# Questions for an Antibody Facing Ribosomal Protein S20

The target is 30S ribosomal protein S20 from Hyphomicrobiales, shown here as a sequence that may be one domain of it: MAAPVTPKPAKRVMITRIQRCEEMQRQFNHAISEHAKAKRAAKARALQKKAKRYCAGKRQAQGIRAYAEALRLLGVQPIDQ

The starting binder is an antibody Fv, made of a VH and a VL, each numbered sequentially along the chain shown: VH: QVQLVQSGAEVKKPGSSVKVSCKASGGYLIFLDISWVRQAPGQGLEWMGWILPTYRITNYAQKFQGRVIITADESSNTAYMELNSLKSEDTAVYYCAKIEREYSDSGNALILSGFDIWGQGTMVTVSS VL: DIVLTQTPLSLPVSLGDQASISCRSSQSLLQSDGRTYLHWYLQKPGQSPKLLIYKVSNRFSGVPDRFSGSGSGTDFTLKISRVEAEDLGVYFCSQTSESNVYTFGAGTKLELK

Modelled complex:
Amino acid sequence: MAAPVTPKPAKRVMITRIQRCEEMQRQFNHAISEHAKAKRAAKARALQKKAKRYCAGKRQAQGIRAYAEALRLLGVQPIDQ
Amino acid sequence: QVQLVQSGAEVKKPGSSVKVSCKASGGYLIFLDISWVRQAPGQGLEWMGWILPTYRITNYAQKFQGRVIITADESSNTAYMELNSLKSEDTAVYYCAKIEREYSDSGNALILSGFDIWGQGTMVTVSS
Amino acid sequence: DIVLTQTPLSLPVSLGDQASISCRSSQSLLQSDGRTYLHWYLQKPGQSPKLLIYKVSNRFSGVPDRFSGSGSGTDFTLKISRVEAEDLGVYFCSQTSESNVYTFGAGTKLELK
């Protein structure tokens, strides 16, 4: 008998945590350019800098969560978290 | 709050095509995952396909493969669904909807969950 | 494709009744990540569908706690503890497969007796 050939789910979507970090940074860039006018903007930028450091330091899960919090401070629903 | 606003009703002849628009307001479309769902009069909901604009990935229901094209345009902040070779059974209300995105515990498998924000729907009537 | 079978197709009620709607899938919806992507929507007359419950039992934001979802594997239930007039309409279950393919049940119309 032939080994069972289980068709791979052809449309399984694989996105690396680095790609997720890059997506979140792009979303933040759009959000901050539109929502730059409040004291929450400074806190959001501080969080985004922390998120960027986490993503560069191979702590991408923490970075993604920090990006999401930064986006929420700007009143933007994050695409990821 | 993000909102999805769709184009107006259309009347089409069999064999033609329709292109329905779905404009985001209160957010950037390229950061929304968008699904298209239709509903024939008095019938249930039927999934057509989705797009992930940031990754430029689409997936179509097999029934519509080869007839449907889903796109997203950053400059107009609008997603589109084009359905070709229209037949009378394509008469339906067409919805766009925002998808809730999730990831597996490993963080690498993207999973599309429920549809949390819906457009108002676009009636497309196909008649000779 | 995974087929979702809803019962009943029509559910006549009086206001204040408890209502129970069944959704049965043609195969287990338990995914390899240990999660089940079974969702419930309400479509009121003349409106777009609205998300009520996602992933079996999680109420979406703003959904009253009289709505509850349960089930596993192939059998799922939506319950409304005390039906109000605003709950009338058609309820759809839906699932997302591991390849991100969606299907819907045929719907259950919740209507007054």

Every structure and every change in binding below is computed, not measured in a laboratory.

## VH R101M

Problem: Take R101, in the third CDR loop of VH, and replace it with methionine. Does R101M make this binder a better binder?

Solution: No, it is predicted to be a much worse one. In the starting design, which is our first reference, R101 forms a salt bridge with the target's E23 and also rests against the target's I79. With M101, the model no longer settles on a trustworthy placement of the two partners, so no new contacts can be read. Methionine is of similar length and could still suit a greasy neighbor like I79, but it carries no charge. The likely cost is the lost partner for E23. The reference stays as it is.

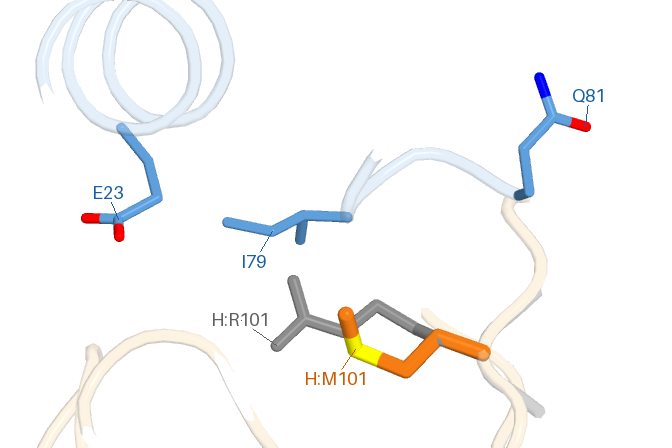
Close-up of VH R101M, with the old side chain in gray, the new one in orange and the target's E23, I79 and Q81 in blue. Throughout, dashed lines are the polar contacts of just the one model drawn; some don't hold up in repeat predictions, and the text doesn't count them.

## VH K98I

Problem: K98 sits near the beginning of the same VH loop, CDR-H3. Does K98I do anything to binding at all?

Solution: Yes, it is predicted to weaken it greatly. That may surprise you, because K98 has only a marginal contact with the target, at Q77. I98 has no lasting contact with the target, and elsewhere the hydrogen bond from the backbone of VH S106 to the target's R17 disappears. One small contact hardly accounts for so large a drop. We can infer that the lysine's positive charge is useful here, but the contacts do not show how. The reference is unchanged.

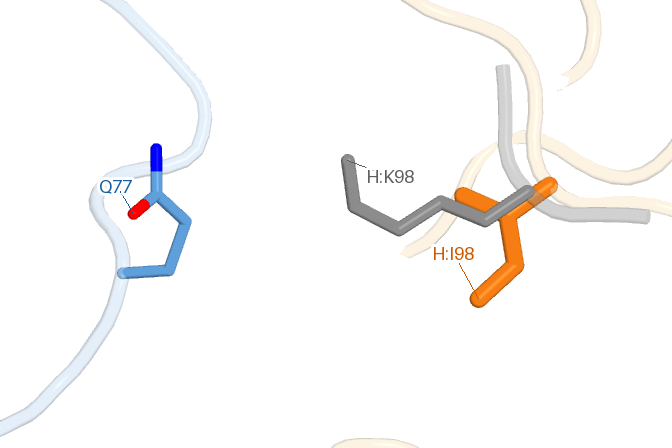
Close-up of VH K98I beside the target's Q77.

## VH Y28H

Problem: Now move to CDR-H1, the first VH loop, where Y28 lies. Classify the Y28H mutant as affinity-enhancing, affinity-reducing or neutral toward the target.

Solution: Affinity-reducing, by prediction, and plainly so. In the reference, Y28 lies against the target's H30 and hydrogen-bonds to the target's E34. H28 keeps both of these and even adds packing against E34. Counting contacts would therefore mislead us, since the list gives no reason for the loss. One possibility is that histidine's smaller ring covers the target less well than tyrosine's. The tyrosine stays in the reference.

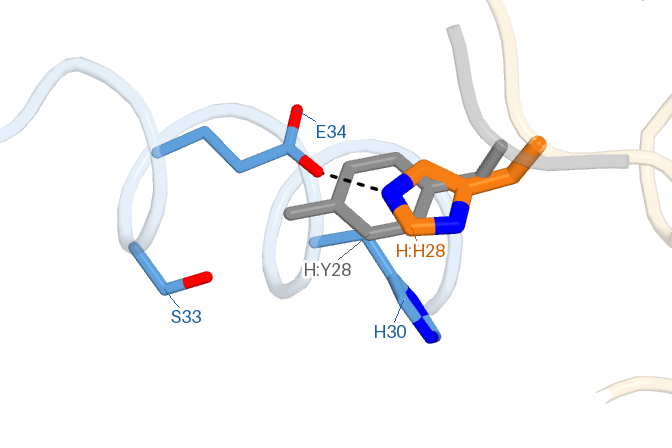
Close-up of VH Y28H, with the target's H30, S33 and E34.

## VH F31I

Problem: F31 is also in CDR-H1. Isoleucine is hydrophobic too, but it has no ring. Does F31I make this binder a better binder?

Solution: No, the prediction is a far worse one. F31 packs against three target residues, R26, Q27 and H30. I31 leaves all three and has only a slight contact with the target's I79. The whole pose shifts: VH Y28 loses its packing on H30, while in VL, S32 gains a hydrogen bond to the target's R12 and E98 gains packing on the target's A10. Those gains do not rescue the mutant. The likely reason is that isoleucine lacks the broad, flat face that phenylalanine offers. The reference keeps F31.

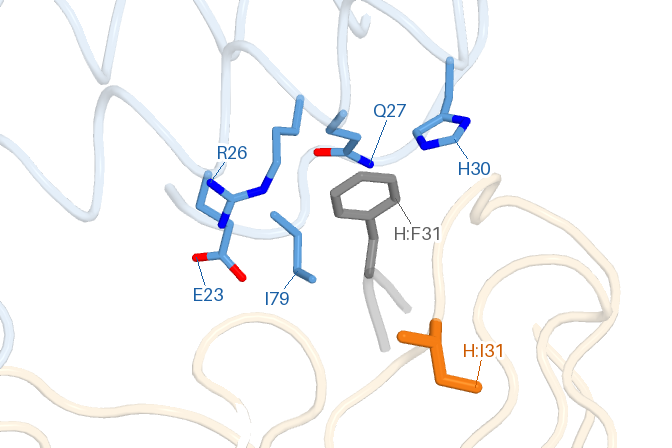
Close-up of VH F31I, with the target's E23, R26, Q27, H30 and I79.

## VH F31W

Problem: Suppose we keep an aromatic ring at position 31 but make it larger. Does F31W do anything to binding at all?

Solution: Yes, it is predicted to weaken it, though less severely than isoleucine does. W31 still packs against the target's R26, Q27 and H30, as F31 does, and it reaches I79 as well. More contact does not bring better predicted binding here. A fair inference is that the aromatic character suits this site but tryptophan's extra bulk does not. Phenylalanine remains in the reference.

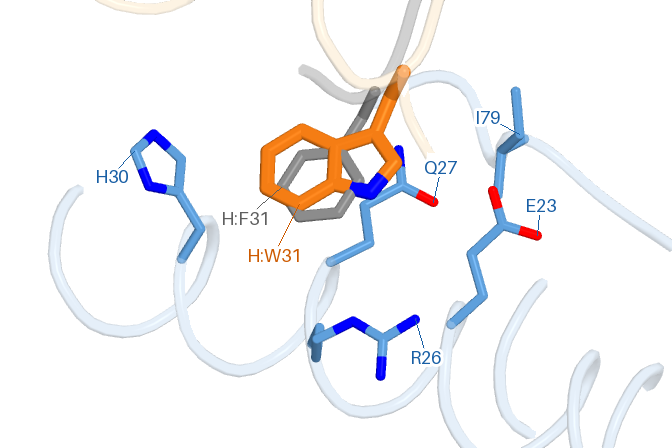
Close-up of VH F31W, with the target's E23, R26, Q27, H30 and I79.

## VH K98L

Problem: Return to K98 in CDR-H3 and try leucine, a hydrophobic residue with a different shape from isoleucine. Classify K98L as affinity-enhancing, affinity-reducing or neutral toward the target.

Solution: Affinity-reducing, and the predicted loss is large. The lysine's slight contact with the target's Q77 gives way to no steady contact at all. Changing the shape of the hydrophobic side chain has not helped, which fits the idea that the lysine's charge matters more than greasy surface at this position. The direct contacts are still too few to prove it. The reference carries on with K98.

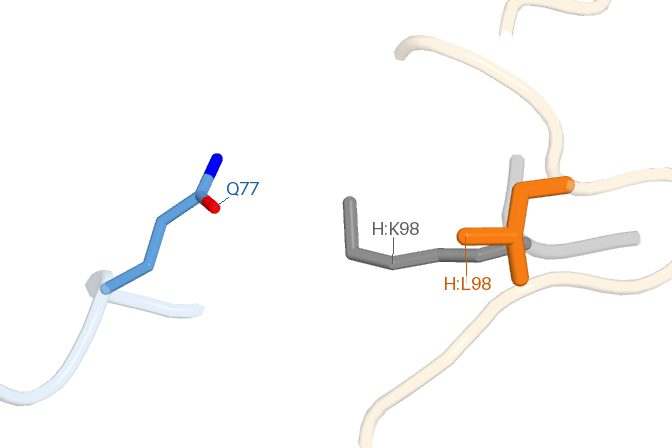
Close-up of VH K98L beside the target's Q77.

## VL N100W

Problem: Cross to the light chain, where N100 sits in CDR-L3. Does N100W make this binder a better binder?

Solution: No, it is predicted to be much worse. N100 only grazes the target's K11 and V13. W100 packs properly against K11, and VH A109 picks up packing on the target's R12. So the edit gains contact and still loses heavily. Tryptophan is far larger than asparagine, and a plausible reading is that its bulk disturbs the fit around it, although the contacts do not show this directly. The reference keeps the asparagine.

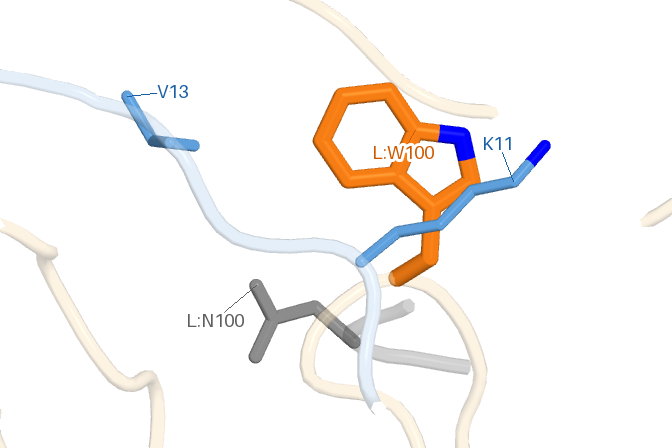
Close-up of VL N100W, with the old binder laid onto the new pose and the target's K11 and V13 shown.

## VH F31V

Problem: What about a smaller branched side chain at position 31 in CDR-H1? Does F31V do anything to binding at all?

Solution: Yes, it is predicted to weaken it severely. F31 covers the target's R26, Q27 and H30 in the reference. With V31, the model gives no placement reliable enough to interpret. Valine is smaller than phenylalanine and has no ring, so the likely problem is the one isoleucine has: too little aromatic surface for this patch. F31 stays.

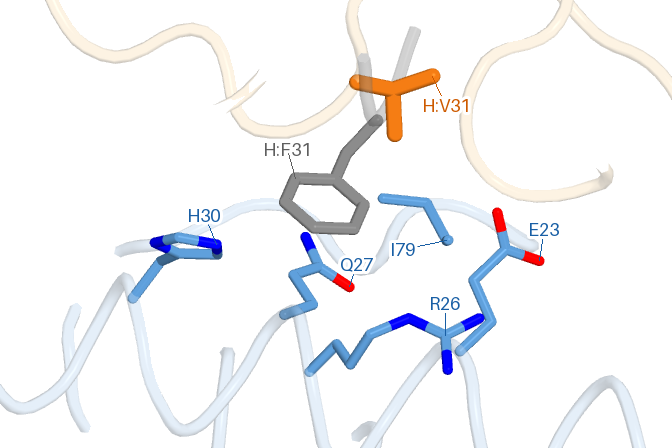
Close-up of VH F31V, with the target's E23, R26, Q27, H30 and I79.

## VH L110F

Problem: L110 lies toward the end of CDR-H3. Classify the L110F mutant as affinity-enhancing, affinity-reducing or neutral toward the target.

Solution: Affinity-reducing, with a large predicted loss. The side chain of L110 nestles against the target's V13 and I15, and its backbone hydrogen-bonds to the backbone of V13. Once F110 is in place, the predicted complex becomes too uncertain to read. Phenylalanine is hydrophobic as well, so greasiness is not what has gone missing. More likely, the larger ring does not fit the space that leucine fills. The reference retains L110.

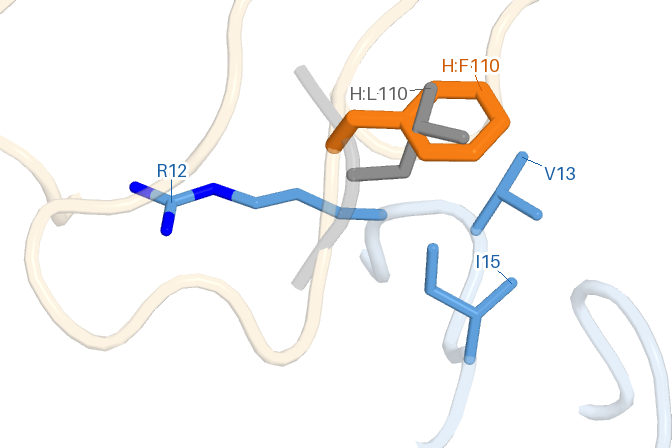
Close-up of VH L110F, with the target's R12, V13 and I15.

## VH N108M

Problem: Two places earlier in CDR-H3 is N108. Does N108M make this binder a better binder?

Solution: No, the prediction is a worse one. N108 meets the target through its backbone, which hydrogen-bonds to the backbone of I15. M108 makes the same bond, as a backbone can whatever side chain it carries. The recorded contact therefore does not explain the decline. Methionine is longer and less polar than asparagine, and either difference could be unwelcome here. The asparagine remains in the reference.

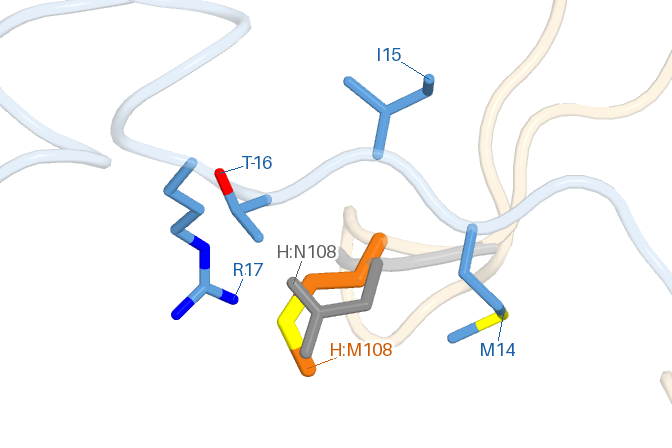
Close-up of VH N108M, with the target's M14, I15, T16 and R17.

## VH K98E

Problem: Here the charge at position 98 is reversed rather than removed. Does K98E do anything to binding at all?

Solution: Yes, it is predicted to weaken it greatly. The lysine's faint contact with the target's Q77 is replaced by a complex the model cannot place with confidence. Glutamate is polar, so polarity alone evidently does not satisfy this position. What isoleucine, leucine and glutamate share is the absence of lysine's positive charge, and that is the simplest inference for all three losses. K98 is kept.

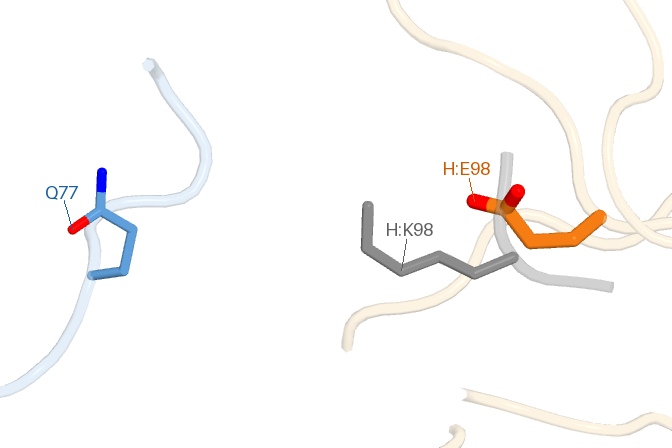
Close-up of VH K98E beside the target's Q77.

## VL E98Y

Problem: Position 98 of the light chain, in CDR-L3, is a different site from VH 98. Classify E98Y as affinity-enhancing, affinity-reducing or neutral toward the target.

Solution: Neutral, as far as the prediction can tell. E98 forms a salt bridge with the target's R12. Y98 gives up that charge pairing but packs against the same arginine. An aromatic ring can sit favorably against a positively charged side chain, so one interaction probably makes up for the other. With no predicted gain, the edit is not carried forward, and the reference keeps E98.

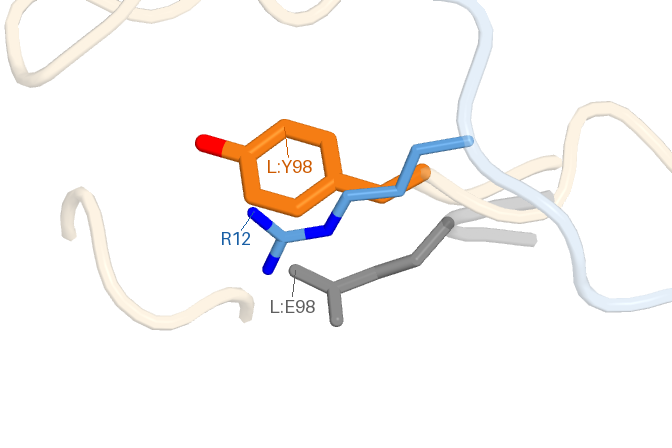
Close-up of VL E98Y, with the old binder laid onto the new pose and the target's R12 shown.

## VH N59E

Problem: N59 is in CDR-H2, the second VH loop. Does N59E make this binder a better binder?

Solution: Yes, it is predicted to be a better one. Oddly, the direct contact shrinks: N59 packs against the target's K11, whereas E59 only just touches it. Contact area cannot be the explanation. Glutamate does bring a negative charge near a positive lysine, with R12 next to it in the target's sequence, so a general electrostatic attraction is a reasonable inference. N59E is carried forward into the new reference.

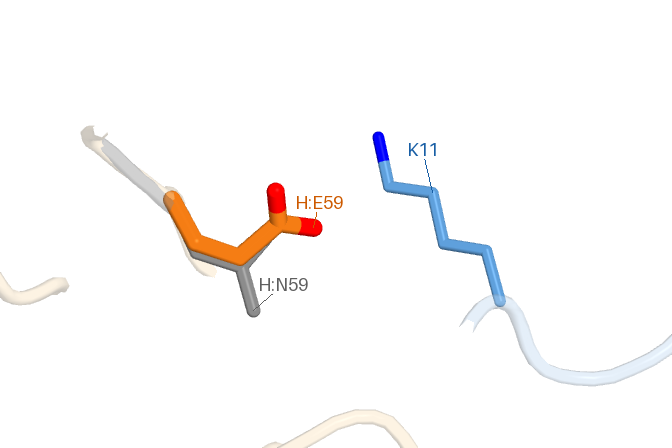
Close-up of VH N59E beside the target's K11.

## VH L110V

Problem: With E59 now in place, go back to L110 in CDR-H3 and make it slightly smaller. Does L110V do anything to binding at all?

Solution: Yes, it is predicted to weaken it greatly. V110 keeps the backbone bond to the target's V13 and still packs on V13 and I15. Elsewhere, VH I57 gains packing on V13, while VH Y55 loses its packing on the target's Q19. None of this looks large enough for the outcome. Since larger phenylalanine and smaller valine both fail, leucine's size probably suits this site closely. The reference still has L110 and E59.

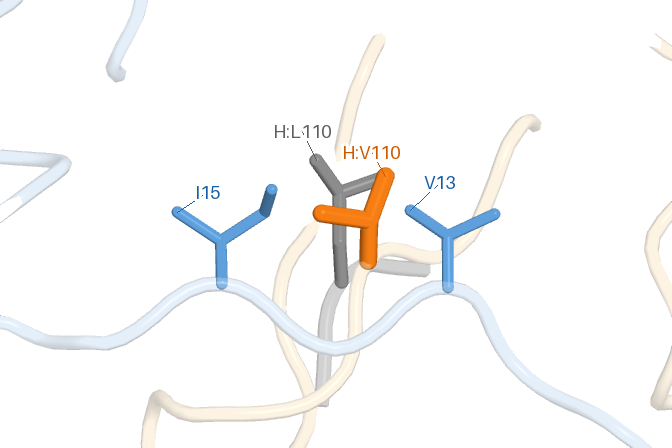
Close-up of VH L110V, with the target's V13 and I15.

## VH T54S

Problem: T54 shares CDR-H2 with position 59. Serine keeps the hydroxyl group but drops a methyl. Classify T54S as affinity-enhancing, affinity-reducing or neutral toward the target.

Solution: Affinity-enhancing, by prediction. T54 hydrogen-bonds to the target's E23 and packs against it, and S54 does exactly the same. The contacts do not separate the two. Perhaps the smaller side chain sits more comfortably beside E23, but that is only an inference. The edit joins the reference, which now carries N59E/T54S.

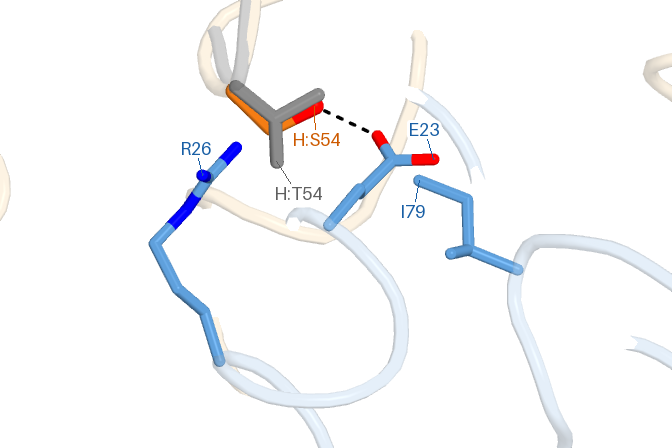
Close-up of VH T54S, with the target's E23, R26 and I79.

## VH F31N

Problem: One more question for position 31 in CDR-H1, this time with a small polar side chain. Does F31N make this binder a better binder?

Solution: No, it is predicted to be far worse. In the current reference, F31 packs on the target's R26, Q27, H30 and I79. With N31, no dependable placement of the complex emerges. Asparagine can form hydrogen bonds but offers neither a ring nor much hydrophobic surface, which is probably what this patch needs. The reference stands.

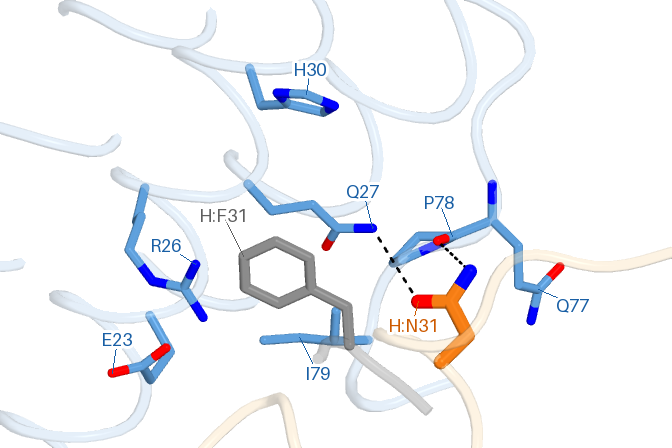
Close-up of VH F31N, with the target's E23, R26, Q27, H30, Q77, P78 and I79.

## The design that results

The best design overall is the reference carrying VH N59E/T54S, predicted to bind far better than the starting one: VH: QVQLVQSGAEVKKPGSSVKVSCKASGGYLIFLDISWVRQAPGQGLEWMGWILPSYRITEYAQKFQGRVIITADESSNTAYMELNSLKSEDTAVYYCAKIEREYSDSGNALILSGFDIWGQGTMVTVSS VL: DIVLTQTPLSLPVSLGDQASISCRSSQSLLQSDGRTYLHWYLQKPGQSPKLLIYKVSNRFSGVPDRFSGSGSGTDFTLKISRVEAEDLGVYFCSQTSESNVYTFGAGTKLELK

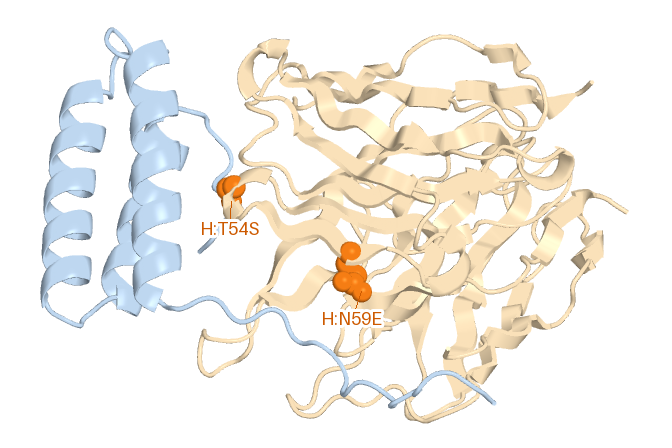
The whole final complex, with the target in pale blue, the binder in pale orange and the side chains that differ from the start as orange spheres.

## What this target wants from a binder

The predictions favor an aromatic side chain of phenylalanine's size at VH 31, over the target's R26, Q27 and H30. Tryptophan is a milder loss there than isoleucine, valine or asparagine. At VH 28, they favor tyrosine over histidine, beside H30 and E34.

Around the target's E23, they favor a positive charge at VH 101 and a small hydroxyl side chain at VH 54. Along V13 and I15, they favor leucine at VH 110, neither larger nor smaller, and asparagine rather than methionine at VH 108. They also favor keeping lysine at VH 98, although its few contacts leave the reason open.

Near K11 and R12, a negative charge at VH 59 is favored, tryptophan at VL 100 is best avoided, and VL 98 accepts either glutamate or tyrosine. The broader caution is that extra contact is no guarantee: F31W and N100W both gain some and are predicted to lose, while N59E gives some up and is predicted to improve.